# Mutating a minibinder against a nucleoside triphosphate pyrophosphatase

The target was a nucleoside triphosphate pyrophosphatase from Pseudomonadota, possibly one domain of the full protein, and the starting design was a 71-residue minibinder. Every structure here, and every gain, loss or tie, was estimated by computation rather than measured.

Target sequence: MAYVARVTALKLDAAVARMKRRGLAPAPVLCSDTTVALGRIILGKPGDASEARHMLQALSGKTHRVLTAVAVQAGRKRRQALSDSRVRFSTLTPSRIRAYVDTGEPLGKAGAYGVQGRAATFIERISGSYSGIMGLPVFETAALLREVGFNC

Starting design: VDLEEFEFDEDDEENEEEVEKYREKYREPRELLRELLKGQKVKIRPFFSSSLRALSSHSNGFVFILRRRPQ

The binder's second strand lay alongside a target strand, with Asn60, Phe62, Phe64 and Leu66 making backbone hydrogen bonds to the target's Thr34, Ser32, Leu30 and Pro28. Leucines on the binder's first helix covered a hydrophobic surface that included target Leu136, Val138 and Phe150. Binder Phe47, Leu52 and Leu55 rested against the target helix bearing Lys11, Ala15 and Arg18, while an acidic binder loop reached target Arg18 and Arg22.

Each mutant was built on, and compared with, the baseline: the best design up to that point.

## 1. Positions 40 and 64

The first mutant had histidine in place of Gln40 and valine in place of Phe64. Gln40 had packed against target Asn151 and hydrogen-bonded to its backbone, while Phe64 had paired with target Leu30.

The sequence containing both mutations was predicted to bind about as tightly as the baseline, which stayed. Both hydrogen bonds survived, His40 added contact with target Phe150, and Val64 packed against Leu30. Valine suits strands, and this pairing apparently did not need an aromatic ring.

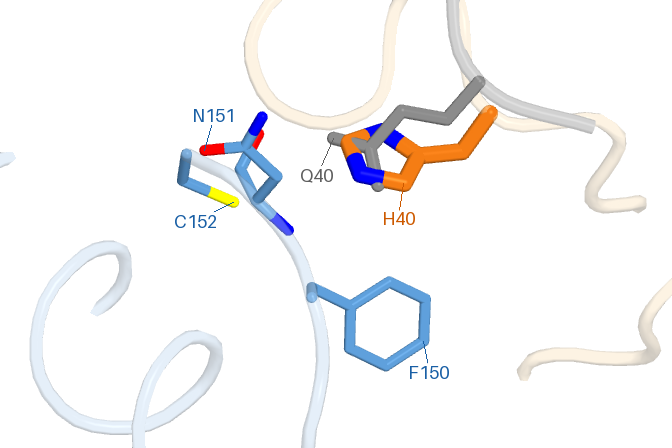
Histidine in place of Gln40 near target Phe150, Asn151 and Cys152, with the old side chain gray, the new one orange and target residues blue. Only one of the repeated predictions is pictured each time, with dashes for its possible hydrogen bonds; the text goes by what most predictions agree on, which may be fewer bonds.

## 2. Positions 61 and 68

Next came histidine in place of Gly61 and asparagine in place of Arg68. Gly61 had only grazed target Lys11, Ser32 and Asp33. Arg68 had lain against target Phe150 and hydrogen-bonded to the backbone of Gly149.

This variant was modelled to bind about as well and was not kept. His61 packed against Lys11 and Asp33, while Asn68 made no lasting contact. A gain may have offset a loss, or neither may have mattered much.

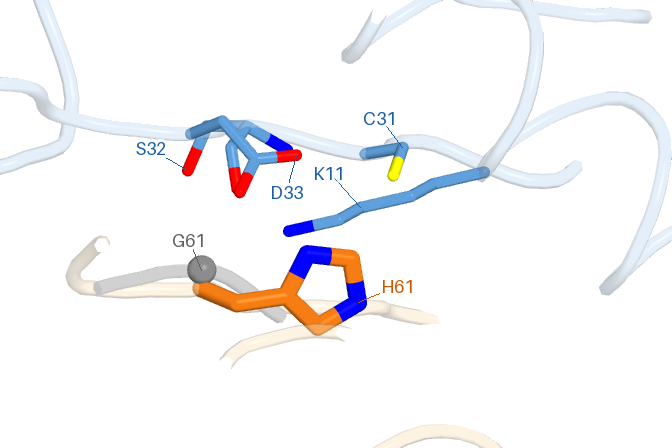
Histidine in place of Gly61, with target Lys11, Cys31, Ser32 and Asp33.

## 3. Positions 49 and 62

This mutant carried asparagine in place of Ser49, which had touched target Arg18, and arginine in place of Phe62. Phe62 had packed against target Leu30, Ser32 and Leu136, its backbone hydrogen-bonding to Lys11 and Ser32.

The change was computed to be neutral for binding, so the baseline stood. Asn49 still touched Arg18, but Arg62 kept only the pairing with Ser32. The phenyl ring's packing may have been worth less than it looked.

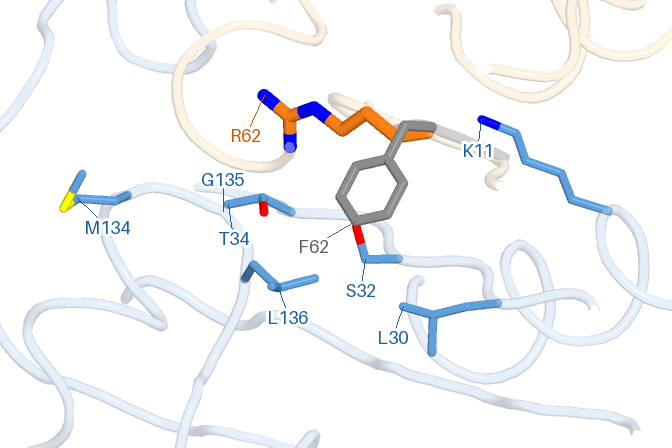
Arginine in place of Phe62, with target Lys11, Leu30, Ser32 and Leu136.

## 4. Position 9

Asparagine in place of Asp9 neutralized a loop residue that had formed a salt bridge with target Arg22.

Predicted binding was essentially unchanged, and Asp9 stayed. Asn9 had no persistent target contact. Exposed salt bridges compete with water and often contribute little, which may have been the case here.

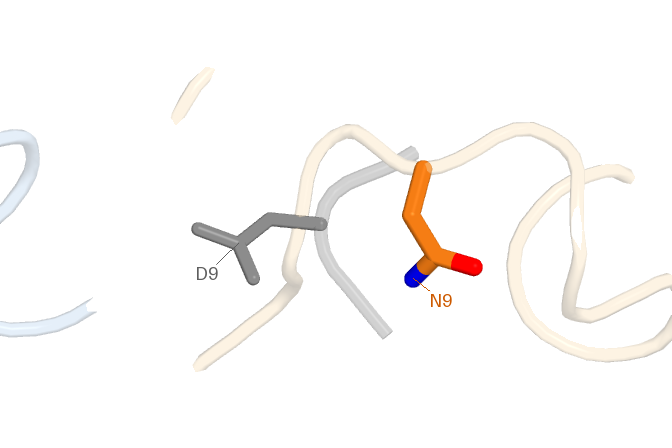
Asparagine in place of Asp9, with the old binder laid onto the new pose and no target residue close enough to draw.

## 5. Positions 60 and 66

Here aspartate went in place of Asn60 and histidine in place of Leu66. Asn60 had paired with target Thr34 and packed against Lys45, Lys109 and Ala110. Leu66 had paired with target Pro28 and touched Phe150.

The variant was expected to bind far worse and was dropped. Both backbone pairings vanished. Asp60 sat near the like charge of target Asp33, and His66 touched only Ala27. Repulsion at one end of the strand and lost hydrophobic packing at the other were both plausible causes, and the double mutant could not separate them.

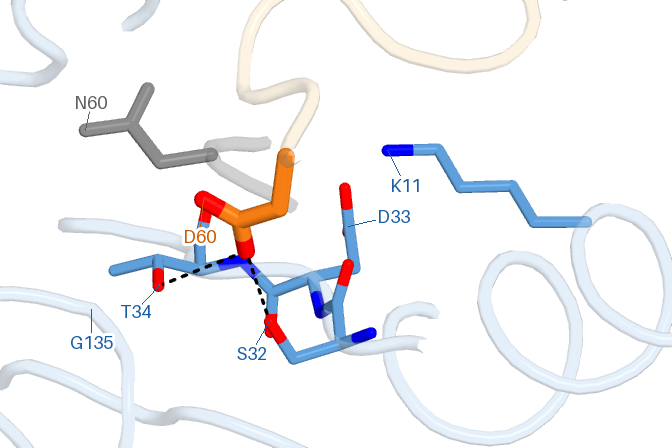
Aspartate in place of Asn60 near target Lys11, Asp33 and Thr34, with the old binder laid onto the new pose.

## 6. Positions 28 and 33

The first helix received arginine in place of Glu28 and glutamine in place of Leu33. Glu28 had brushed target Gln116 and Met134, whereas Leu33 had packed against target Leu30 and Leu136.

The change was predicted to hurt binding severely and was discarded. The binder could no longer be placed reliably on the target. A polar amide between hydrophobic side chains was the likelier culprit, although the charge reversal at position 28 could have contributed.

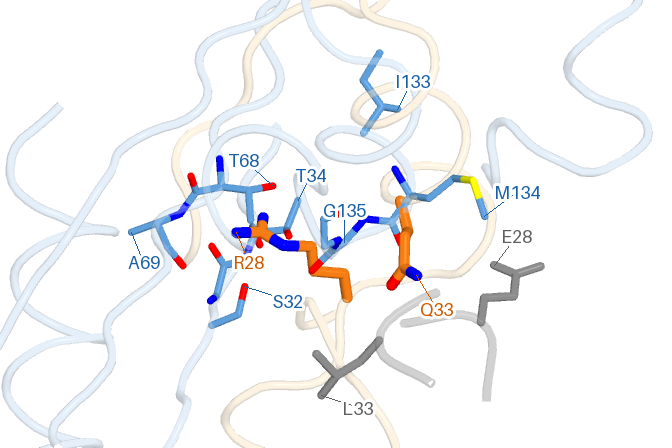
Glutamine in place of Leu33 and arginine in place of Glu28 near target Met134, Gly135 and Leu136, with the variant laid onto the earlier design's pose.

## 7. Position 62

This mutant had only histidine in place of Phe62, whose ring had lain against target Leu30, Ser32 and Leu136.

The sequence containing His62 was predicted to bind more tightly and became the baseline. His62 kept the pairing with Ser32 but lost the packing. Elsewhere, binder Phe64 settled against target Leu30, and binder Ser51 hydrogen-bonded to target Arg18. The smaller ring may have let the strand seat better, but the arginine mutant had shown similar contacts at this position without improving, so contacts alone did not explain the gain.

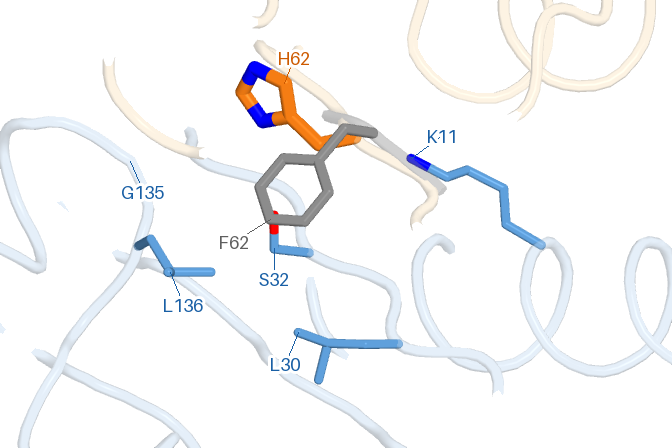
Histidine in place of Phe62, with target Lys11, Leu30, Ser32 and Leu136.

## 8. Position 40

Tyrosine in place of Gln40 put an aromatic ring where glutamine had packed against and hydrogen-bonded to target Asn151.

The Tyr40 variant was computed to bind much worse and was rejected. Locally it resembled the tolerated histidine, keeping the hydrogen bond and touching target Phe150. However, binder Val42 lost contact with Phe150, and binder Leu33 with target Leu30. The bigger ring may have displaced its neighbours, though the contacts hardly accounted for so large a drop.

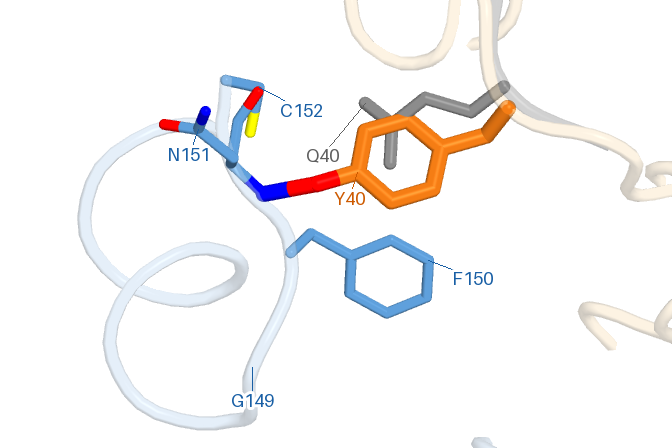
Tyrosine in place of Gln40, with target Gly149, Phe150, Asn151 and Cys152.

## 9. Position 65

Valine in place of Ile65 shortened a strand residue that had rested against target Met19.

The change was neutral for predicted binding, and Ile65 remained. Val65 still reached Met19, suggesting that either branched hydrophobic side chain would serve.

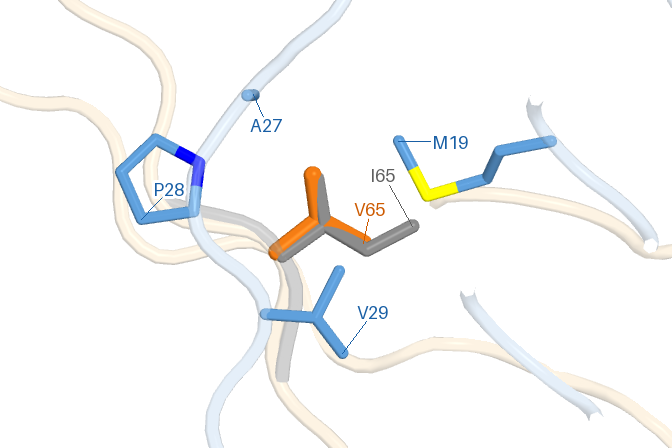
Valine in place of Ile65, with target Met19, Ala27, Pro28 and Val29.

## 10. Positions 10 and 64

This mutant combined lysine in place of Glu10 with leucine in place of Phe64. Glu10 had formed a salt bridge with target Arg21 and touched Arg22. Phe64 had both paired with and packed against target Leu30.

The sequence was modelled to bind with much the same tightness, leaving the baseline in place. Lys10 barely reached Arg22, but binder Asp9 formed a salt bridge to it, perhaps compensating. Leu64 lost the packing and kept the backbone pairing, which again seemed the more important contact.

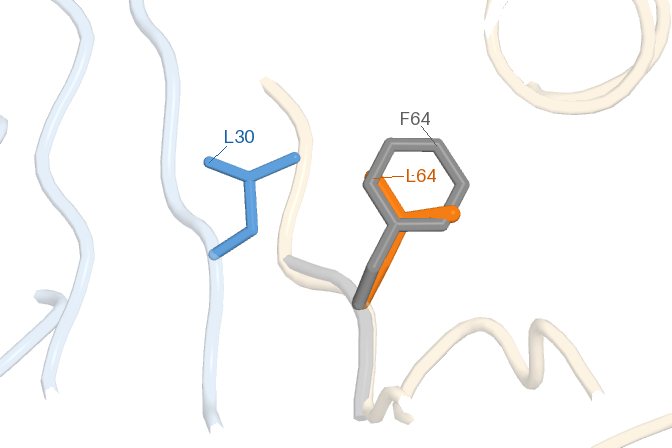
Leucine in place of Phe64, beside target Leu30.

## 11. Position 10

Aspartate in place of Glu10 shortened the acid that had contacted target Arg21 and Arg22.

The Asp10 variant was expected to bind about as well and was set aside. Its salt bridge moved from Arg21 to Arg22, probably an even trade on an exposed surface.

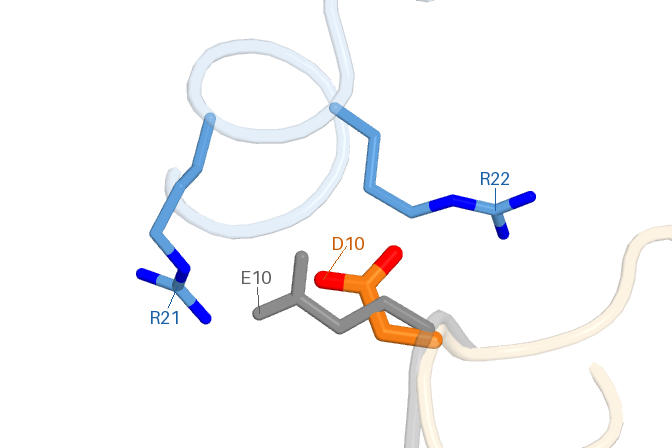
Aspartate in place of Glu10, with target Arg21 and Arg22.

## 12. Position 58

Threonine in place of His58 altered a loop residue that had leaned on target Tyr3.

The change made little difference to computed binding, and His58 stayed. Thr58 hydrogen-bonded to Tyr3, apparently exchanging one modest contact for another.

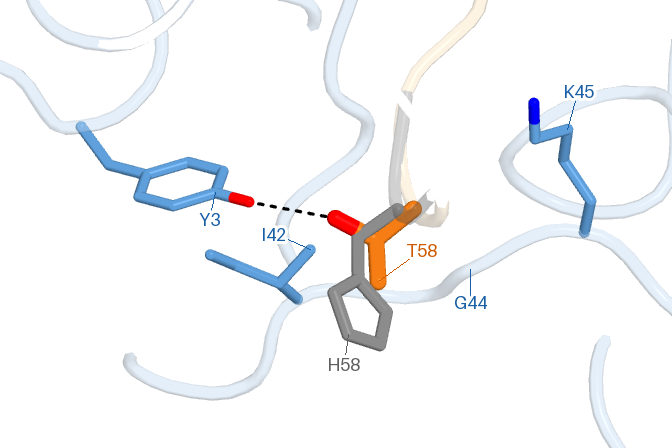
Threonine in place of His58, with target Tyr3, Ile42, Gly44 and Lys45.

## 13. Position 64

This mutant had proline in place of Phe64, the mid-strand partner of target Leu30.

The sequence containing Pro64 was predicted to bind far more loosely and was dropped. No dependable bound arrangement emerged. Unlike valine and leucine, proline has no backbone NH to donate and distorts strands, so it probably broke the pairing.

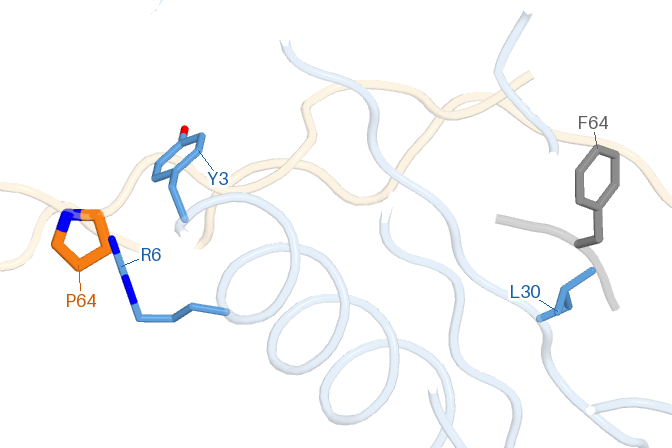
Proline in place of Phe64 near target Tyr3, Arg6 and Leu30, with the variant laid onto the earlier design's pose.

## 14. Positions 59 and 66

Next came threonine in place of Ser59 and isoleucine in place of Leu66. Ser59 had hydrogen-bonded to target Asp33 and, through its backbone, to Lys45. Leu66 had paired with target Pro28 and packed against Pro28 and Phe150.

The variant was predicted to bind better and became the baseline, with His62 retained. Thr59 preserved serine's contacts, and Ile66 kept the pairing and the contact with Phe150. Binder Glu28 gained a hydrogen bond to target Gln116, and binder Phe47 packed against target Ala15 and Arg18. Both new residues branch at the beta carbon, which may have steadied the strand and its approach, but neither could be credited alone.

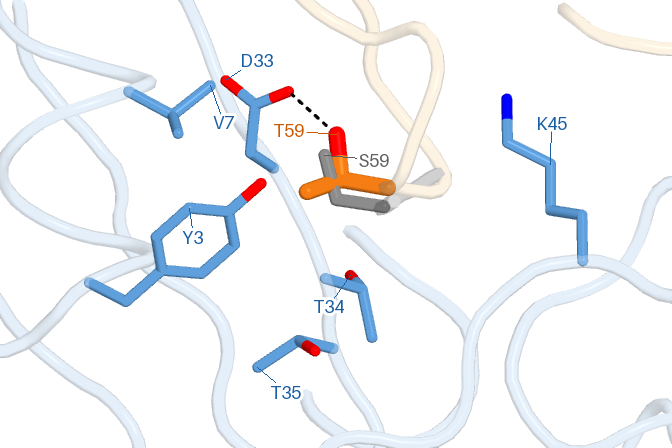
Threonine in place of Ser59, with target Tyr3, Asp33, Thr34 and Lys45.

## 15. Positions 10 and 63

This mutant carried serine in place of Glu10, which by now only skimmed target Arg22, and threonine in place of Val63, which had packed against target Lys11 and Cys31.

The change was computed to hurt binding and was not kept. Ser10 hydrogen-bonded to Arg22, while Thr63 retained Cys31 but lost Lys11. Since position 10 had tolerated other residues, a hydroxyl in valine's hydrophobic niche was the more likely, though unproven, cause.

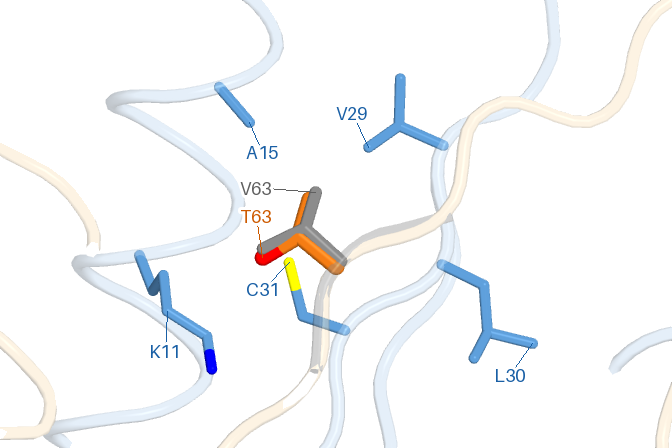
Threonine in place of Val63, with target Lys11, Ala15, Val29 and Cys31.

## 16. Position 7

Alanine in place of Glu7 trimmed a loop side chain that had lain against target Leu24.

The sequence containing Ala7 was modelled to bind more loosely, so Glu7 stayed. Ala7 lost Leu24 and scarcely reached target Arg22. Glutamate's methylene groups may have supplied useful packing, and its charge may have suited the nearby target arginines.

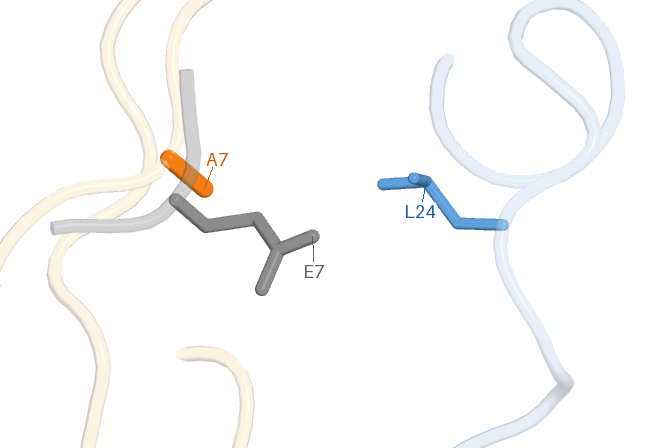
Alanine in place of Glu7, beside target Leu24.

## 17. Positions 51 and 58

Here glutamate went in place of Ser51 and glycine in place of His58. In this baseline, Ser51 had made only glancing contact with target Arg18, and His58 with target Tyr3, Gly44 and Lys45.

The variant was predicted to bind about as well, and the baseline held. Glu51 formed a salt bridge with Arg18, and Gly58 stayed on the fringe. Binder Ser56 and Asn60 lost hydrogen bonds to target Lys45 and Ala110, respectively, so a looser loop may have cancelled any gain.

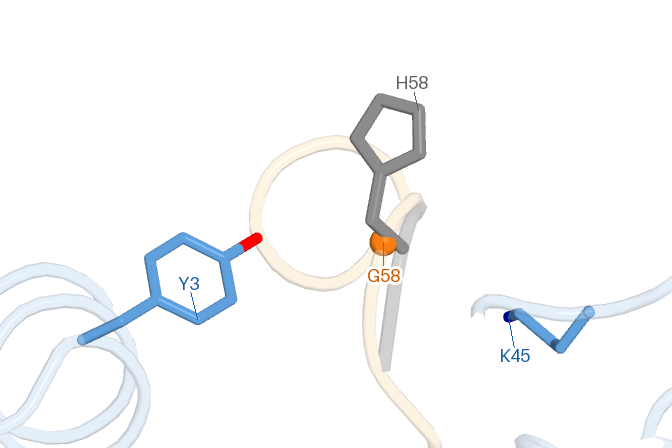
Glycine in place of His58, with target Tyr3 and Lys45.

## What this target wants from a binder

The best design came from mutant 14, with threonine in place of Ser59, histidine in place of Phe62 and isoleucine in place of Leu66. It was predicted to bind far better than the starting design, with a confidently modelled interface.

Final design: VDLEEFEFDEDDEENEEEVEKYREKYREPRELLRELLKGQKVKIRPFFSSSLRALSSHTNGHVFIIRRRPQ

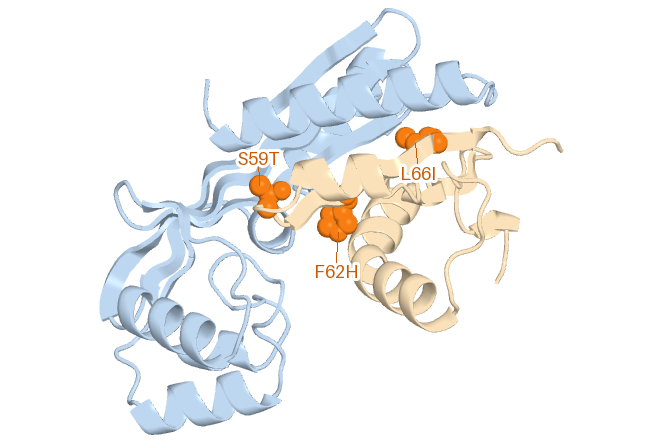
The final complex, with the target pale blue, the binder pale orange and the side chains that differ from the start as orange spheres.

Above all, the predictions favored an intact strand pairing between binder positions 60, 62, 64 and 66 and target Thr34, Ser32, Leu30 and Pro28. The preferred strand had neutral asparagine at 60, histidine at 62 and hydrophobic residues from 63 to 66, with some freedom of size at 64 and 65. Just before it, the hydroxyls of binder Ser56 and Thr59 engaged target Asp33.

On either side, the favored design kept hydrophobic cover: leucines on the first helix over target Leu136, Val138 and Phe150, and Phe47, Leu52 and Leu55 along the target helix bearing Ala15. The predictions also preferred glutamate to alanine at binder position 7, while individual salt bridges to the target's arginines seemed to matter little.

The clearest things to avoid were proline at binder position 64 and tyrosine at 40. An acid at 60 and polar residues at 33, 63 or 66 also accompanied weaker predicted binding, but each was tried only alongside another mutation.